Student: The target is shikimate kinase from a Nitrospinota bacterium, and the binder is a 63-residue minibinder.

Target sequence: MNISKPVVLIGFKASGKSTIGRMLAARLNLEYTDTDAIIEGLYTIFEGEQLNCREIYKKRGGDYFRKLELEAVKESLKNNQYSVVSFGGGSLVNAESAGVDFSGAVFVYLKVEKEELFQRIMRDGVPAFFDPANPSASFEKQFAERAPVYERHAHITVENTSCPVEEAVENVITELGKIRTALGAGVQLEPGE

Starting binder: SRIEELKREIKELVKRAKERFSREELLELVREIMRRVKDEGEEEALELMIKVMRERLERKSSQ

The predicted pose of the binder on its target:
């Protein structure tokens, strides 16, 4: 199924974006792209050094990272109508604040129940940017800041709390089919519904 | 180590690419690398990145 727009997966870390995104892209015969990978590629080509996102952030600081992240988001949407794209952590929030035009993309929010999401995030140890003395408070703040943004931009929301990966992918495909039919009939795509 | 050697080679190739390519050509290079370098291990990913950059630099020299 092809809708002539990039399909963008949004949601928190540990929501399954990478696993679901790769499987979705394979099922639809589309390319798979990750904005974190684009960030790292941009850094390599423009700075001549191979670092991951965490290392770039630590070396260059937050302001530099946000500019690079914004460029990666823009690149991920440009001439990318045959792709599934995963937006990294704070990418959507950053791009929204910068006034990026999202009208060319279809957003799929992979939603995980809040408590389950916290447990998934903590399973690999306390994240570096969480307050180690109070990781629950750090999570609450991040959740409160980002969840409304995901909801606001989502064209499709798929629950992924206890669903097998294959079922989540089938649900996304079903919803994309409805969007393709609506676009073929000339219906404008409205987020939040 | 082999990985450190590959990283040094990437740094040199990037310097050459920045001397020869416009900004848009560099962005195209990034997109090609992301398309071709997928789930390889670190060493294999670096080797493929080098291959792509060399191919682009050779093509540019032939124009």
């Amino acid at each position: 199924m092809n809708i002539s727009k990039p399909v963008v997966l949004i949601g928190f870390k540990a929501s399954g974006k990478s696993t679901i995104g790769r499987m979705l892209a394979a099922r639809l015969n589309l390319e798979y792209t990750d904005t974190d990978a684009i960030i790292e590629g941009l850094y390599t080509i423009f700075e001549g050094e191979q670092l991951n996102c965490r290392e770039i952030y630590k070396k260059r600081g937050g302001d530099y990272f946000r500019k690079l992240e914004l460029e990666a988001v823009k690149e991920s949407l440009k001439n990318n109508q045959y792709s599934v794209v995963s937006f990294g952590g704070g990418s959507l929030v950053n791009a929204e604040s910068a006034g990026v035009d999202f009208s060319g993309a279809v957003f799929v929010y992979l939603k995980v129940e809040k408590e389950e999401l916290f447990q998934r995030i903590m399973r690999d140890g306390v994240p570096a940017f969480f307050d180690p003395a109070n990781p629950s408070a750090s999570f609450e703040k991040q959740f409160a800041e980002r969840a409304p943004v995901y909801e606001r931009h989502a064209h499709i929301t798929v629950e992924n709390t206890s669903c097998p990966v294959e079922e989540a992918v089938e649900n996304v495909i079903t919803e994309l089919g409805k969007i393709r039919t609506a676009l073929g009939a000339g219906v404008q795509l409205e987020p939040g519904e | 180590s082999r990985i450190e050697e590959l990283k040094r080679e990437i740094k040199e190739l990037v310097k050459r690419a920045k001397e020869r390519f416009s900004r848009e050509e560099l962005l195209e290079l990034v997109r090609e690398i992301m398309r071709r370098v997928k789930d390889e291990g670190e060493e294999e990913a670096l080797e493929l990145m080098i291959k792509v950059m060399r191919e682009r630099l050779e093509r540019k020299s032939s124009q």

Where do they meet?

Tutor: At a mostly helical site, where the target's Ile38, Leu42, Ile45 and Phe46 form a hydrophobic patch bordered by its Glu47, Glu71, Glu75 and Lys78. Every structure and binding effect here is a prediction, not a measurement. Each trial edits the binder and is compared with the parent sequence, meaning the best design so far.

Student: What does Val30Ala do?

Tutor: Computed binding goes down. Val30, on the binder's second helix, rests against the target's Gly41, Leu42 and Ile45. Alanine no longer reaches that glycine, so it probably leaves some of the surface uncovered. Valine stays.

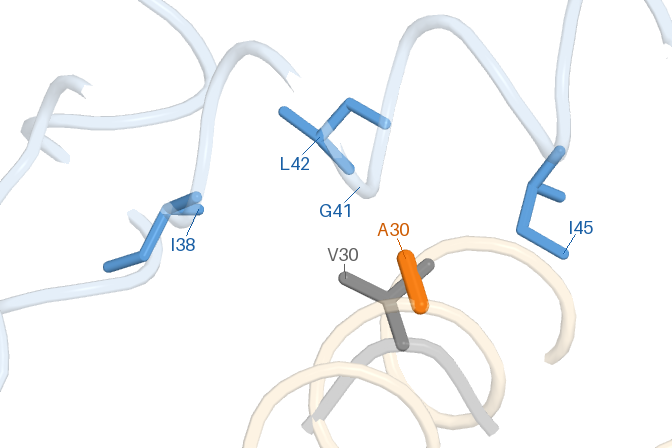
Val30Ala, with the old side chain in gray, the new one in orange, and target Ile38, Gly41, Leu42 and Ile45 in blue. Dashes in these pictures mark polar contacts in a single prediction; the discussion ignores those that don't recur across predictions.

Student: And Met34Glu, a turn further along?

Tutor: It is predicted to bind better. Methionine touches target Ala37 and Ile38. Glutamate keeps those contacts, reaches target Thr33 and forms a hydrogen bond to the backbone of target Asp34. Its carbon stem may stand in for methionine while its tip adds a polar anchor. Glu34 joins the parent sequence.

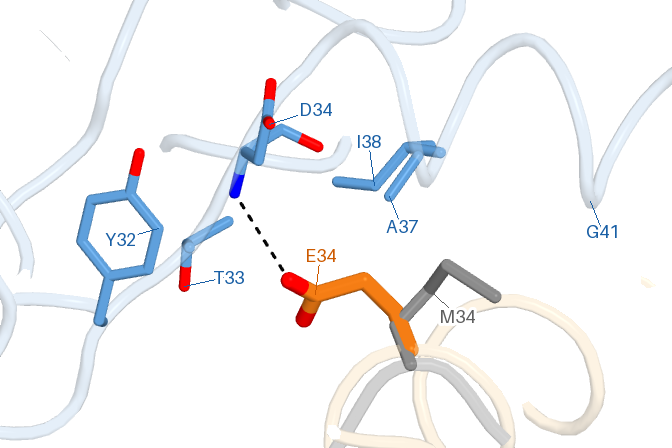
Met34Glu beside target Thr33, Asp34, Ala37 and Ile38.

Student: How does Glu19Ala fare?

Tutor: Computed binding is essentially unchanged. Neither side chain makes a lasting contact with the target from this spot on the first helix. The parent sequence keeps glutamate.

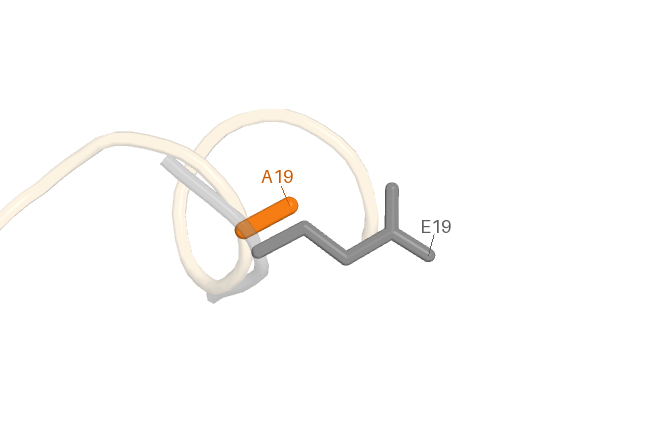
Glu19Ala, with no target residue near enough to draw.

Student: What about Val14His/Leu27His?

Tutor: The predicted effect is strongly negative. On the first helix, Val14 lies against target Thr44 and Ile45; histidine instead hydrogen-bonds to that isoleucine's backbone and touches target Glu47 and Gly48. On the second, Leu27 covers target Phe46 and Glu75; histidine leaves the phenylalanine for target Leu42 and a hydrogen bond to target Glu71. Binder Glu34 also loses its backbone hydrogen bond. The new polar bonds may not repay the lost hydrophobic packing, but the edits' effects cannot be separated. Neither is kept.

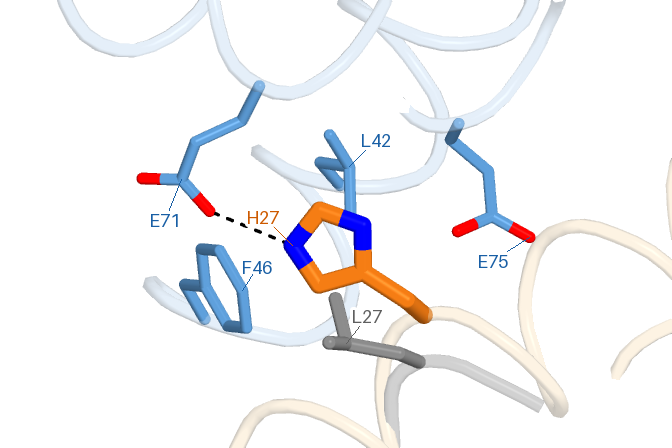
Leu27His among target Leu42, Phe46, Glu71 and Glu75.

Student: What happens with Arg31His/Met49Phe?

Tutor: Computed binding goes down sharply. Binder Arg31 forms a salt bridge with target Glu75, which mostly neutral histidine replaces with a hydrogen bond. On the third helix, Met49 only grazes target Thr44, whereas phenylalanine presses on target Thr44 and Ile45. Meanwhile, binder Leu27 and Leu29 lose their hold on target Phe46 and Ile45, respectively. Lost charge pairing, crowding by the ring, or both could be responsible. The pair is dropped.

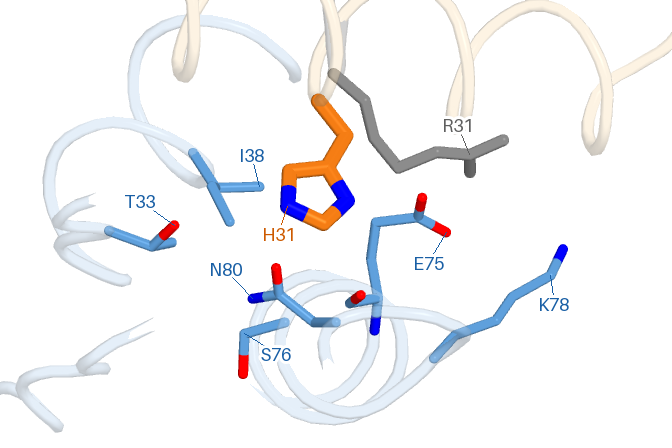
Arg31His near target Ile38, Glu75 and Lys78.

Student: And Val30Tyr/Ser61Ala?

Tutor: This pair is predicted to be advantageous. Tyrosine keeps valine's contacts and extends to target Ile38. Binder Lys18 gains a salt bridge with target Glu47, although binder Glu34 lets go of target Thr33 and Asp34. Position 61, on the third helix, has no stable target contact either way, so the ring's wider coverage is the likelier explanation, though it is never tested alone. Both edits enter the parent sequence.

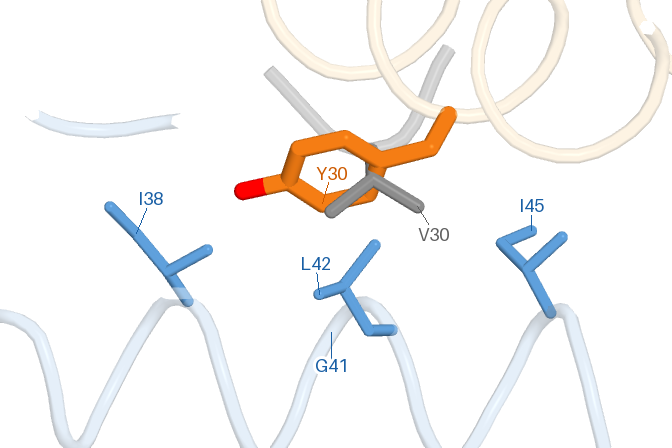
Val30Tyr facing target Ile38, Gly41, Leu42 and Ile45.

Student: What comes of Lys7Leu/Lys18Leu?

Tutor: The design is predicted to bind much worse. Both positions are on the first helix. Lys7 touches target Gln50, which leucine does not. Lys18 hydrogen-bonds to the backbone of target Phe46 and pairs with target Glu47; leucine sits against those residues but can form neither bond. That loss plausibly matters, though either edit may contribute. The lysines stay.

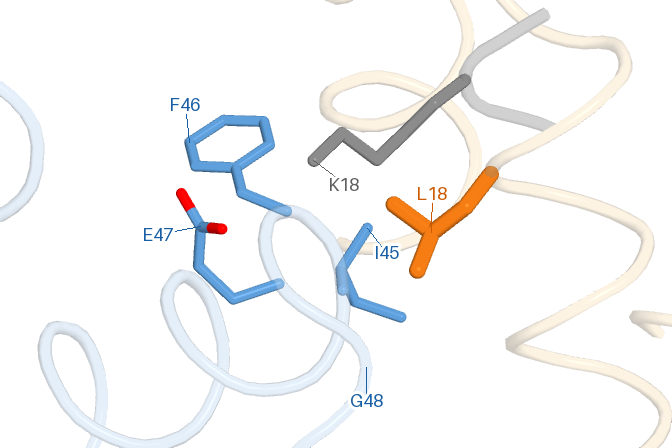
Lys18Leu alongside target Ile45, Phe46, Glu47 and Gly48.

Student: How about Leu26Asn?

Tutor: It is predicted to be damaging. From the second helix, Leu26 contacts target Ile45 and Phe46. Asparagine retains only the phenylalanine, and binder Lys18 loses its backbone hydrogen bond. A polar amide seems a poor partner for this greasy surface, and leucine remains.

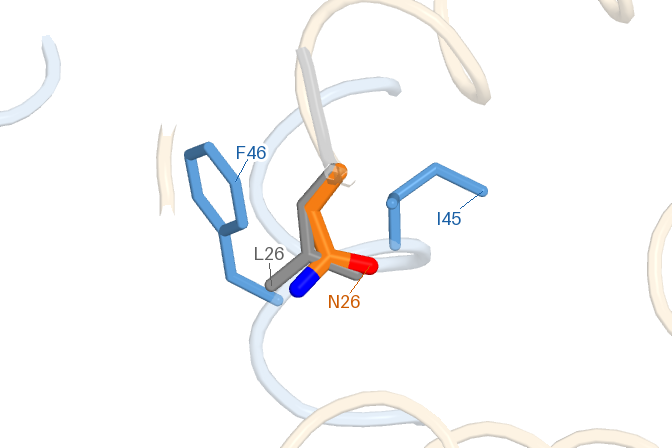
Leu26Asn next to target Ile45 and Phe46.

Student: What does Leu29Ile/Arg31Asp do?

Tutor: It is predicted to be tolerated, with no clear gain. Binder Leu29 leans on target Ile45, which isoleucine merely brushes. Binder Arg31 pairs with target Glu75 but sits near the like charge of target Lys78. Aspartate reverses this, pairing with the lysine while facing the glutamate, so attraction and repulsion may balance much as before. Neither edit is carried forward.

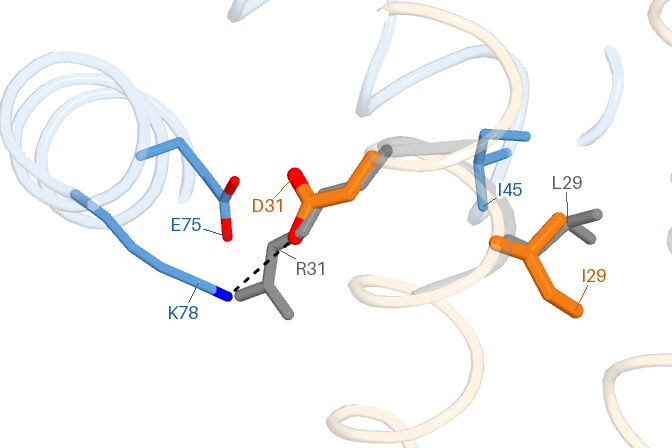
Leu29Ile/Arg31Asp with target Ile45, Glu75 and Lys78.

Student: And Met49Thr?

Tutor: Computed binding stays about level. In this parent sequence, Met49 rests on target Thr44. The shorter threonine gives up that contact, suggesting it contributes little. Methionine is retained.

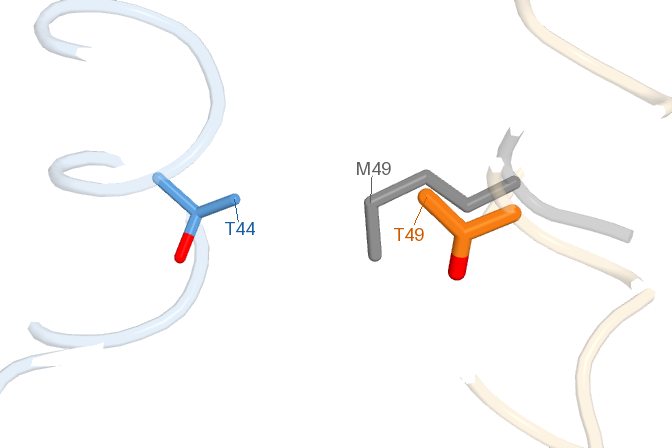
Met49Thr and target Thr44.

Student: How does Arg23Asn turn out?

Tutor: The predicted effect is negative. Early in the second helix, Arg23 lies along target Phe46 and forms a salt bridge with target Glu71. Short, neutral asparagine hardly reaches the ring and loses the bridge. Arginine probably suits this boundary by offering both length and charge, and it stays.

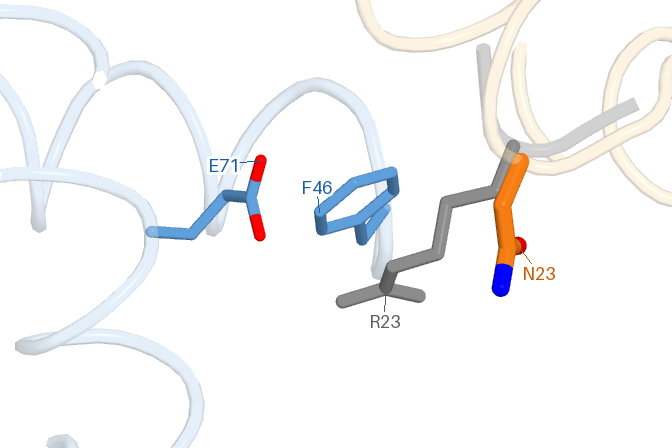
Arg23Asn near target Phe46 and Glu71.

Student: What about Leu27Arg?

Tutor: It is predicted to bind about as well as the parent sequence. Arginine preserves leucine's contact with target Phe46 and forms salt bridges with target Glu71 and Glu75. These bring no evident gain, perhaps because charged groups must shed water to pair. The edit is not adopted.

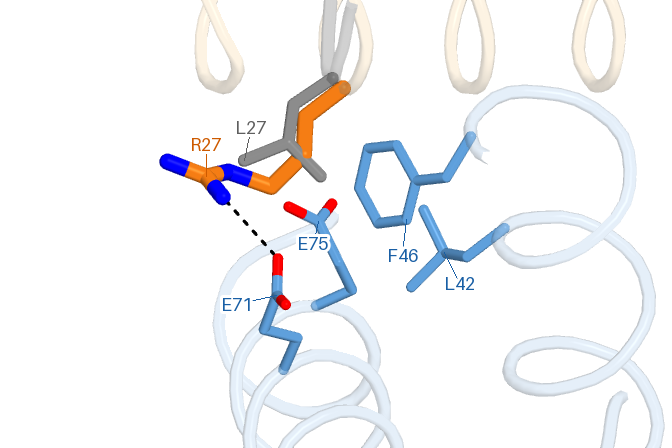
Leu27Arg among target Leu42, Phe46, Glu71 and Glu75.

Student: What happens with Lys7Glu/Leu26Arg?

Tutor: Computed binding goes down. Binder Glu7 hydrogen-bonds to target Gln50, which lysine simply touches. Binder Arg26 keeps target Phe46 but loses target Ile45, and binder Leu27 and Leu29 slip off that same pair. The resemblance to Leu26Asn points to weaker hydrophobic packing, although the charge reversal at position 7 may also count. The parent sequence stands.

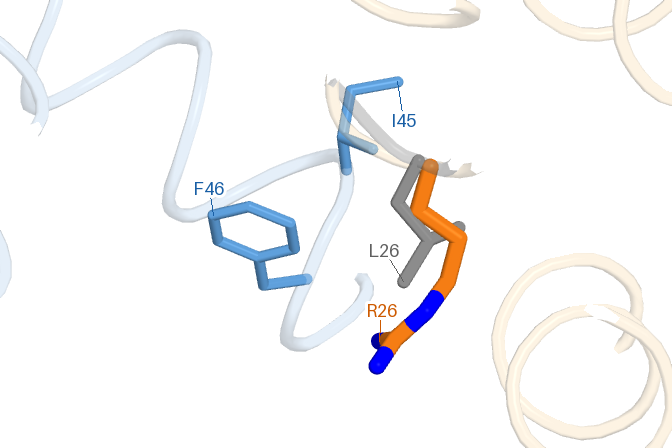
Leu26Arg beside target Ile45 and Phe46.

Student: And Leu27Asn?

Tutor: It is predicted to be severely damaging, and is discarded. Leucine's packing against target Phe46 and Glu75 gives way to glancing contacts. Set beside arginine, this suggests that the position can accept a polar tip if enough hydrocarbon still meets the phenylalanine. Histidine also loses that ring in its paired trial, which fits.

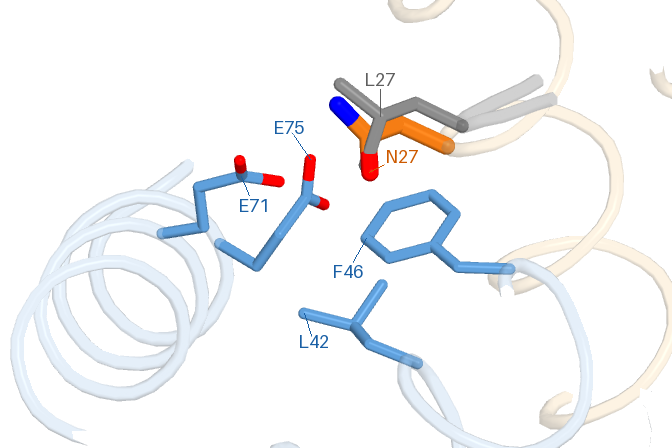
Leu27Asn with target Leu42, Phe46, Glu71 and Glu75.

Student: What does Ile10His do?

Tutor: The design is predicted to bind worse. Ile10, on the first helix, only skims target Thr44, Gly48 and Gln50. Histidine settles against the threonine and glycine and hydrogen-bonds to the glutamine, so the contacts do not explain the decline. Isoleucine stays.

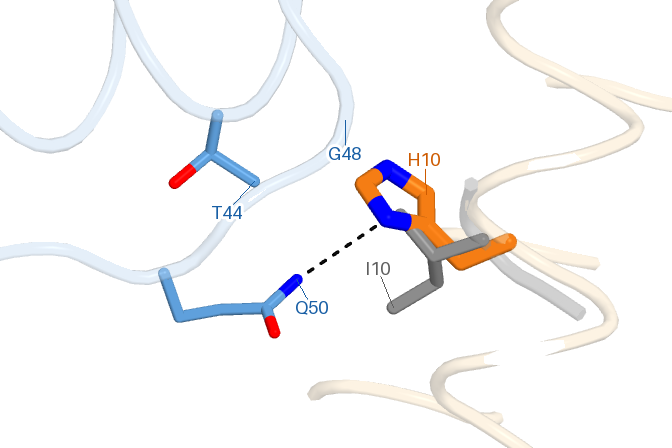
Ile10His near target Thr44, Gly48 and Gln50.

Student: How about Ser22Thr/Asp39Gly?

Tutor: The predicted effect is neutral. Both positions lie in binder loops, and neither engages the target consistently in the parent sequence or after the edits. Elsewhere, binder Lys38 picks up target Glu31 while binder Leu29 loses target Ile45. The edits are left out.

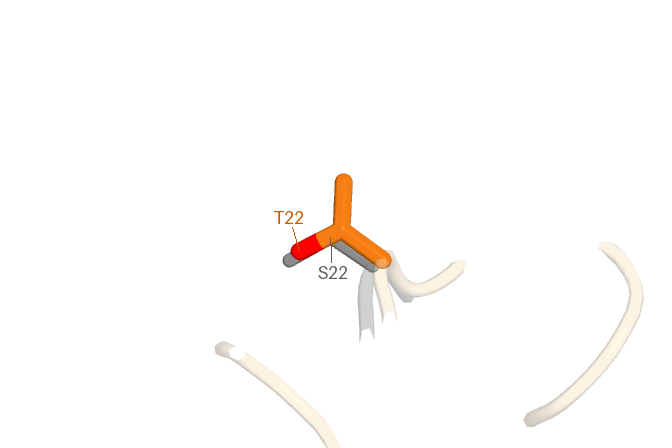
Ser22Thr, with no target residue close enough to show.

Student: What comes of Leu27Pro?

Tutor: Computed binding goes down steeply. Leucine sits against target Phe46 and Glu75, but with proline the binder cannot be placed reliably, so its contacts are unknown. Proline lacks the backbone hydrogen that helices use for bonding and may distort the second helix. Leucine remains.

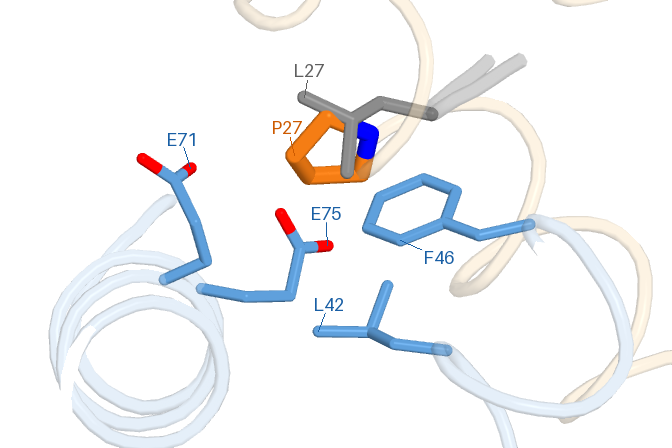
Leu27Pro with target Leu42, Phe46, Glu71 and Glu75.

Student: Which design is best overall?

Tutor: The one carrying Val30Tyr/Met34Glu/Ser61Ala. It is predicted to bind far better than the starting binder, and its interface is modelled with confidence.

Final binder: SRIEELKREIKELVKRAKERFSREELLELYREIERRVKDEGEEEALELMIKVMRERLERKASQ

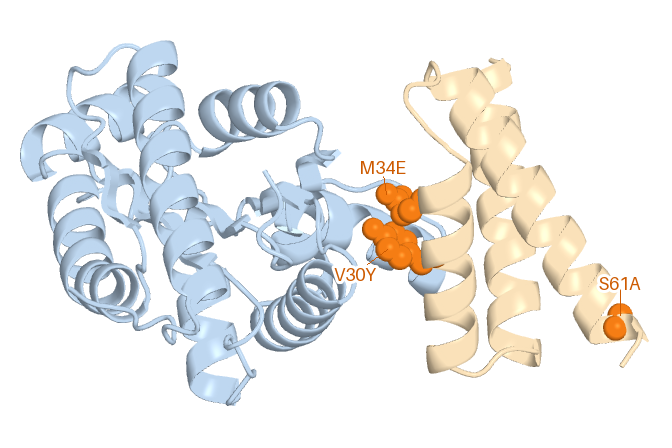
The whole final complex, with the target in pale blue, the binder in pale orange and the Val30Tyr/Met34Glu/Ser61Ala side chains as orange spheres.

Student: So what does this target want from a binder?

Tutor: The predictions favor a well-covered hydrophobic patch, with the binder's second helix doing most of the work. That means leucine at position 26 against target Ile45 and Phe46, leucine or arginine at 27 to reach the same phenylalanine, and probably a large side chain such as tyrosine at 30, spanning target Ile38 to Ile45. Binder Val14 covers the patch's edge.

Around it, they favor long, charged side chains: binder Arg23 for target Glu71 and, judging from a paired trial, binder Lys18 for target Glu47. Glutamate is preferred to methionine at binder position 34, although its contacts do not persist in the final interface. Position 31 appears to accept either charge, and the tested edits away from the target seem to matter little.

The predictions argue against shrinking binder positions 23 or 30, putting polar residues at 26, or placing asparagine or proline at 27. Histidine at 10 is also disfavored, a reminder that added contacts alone do not ensure better computed binding.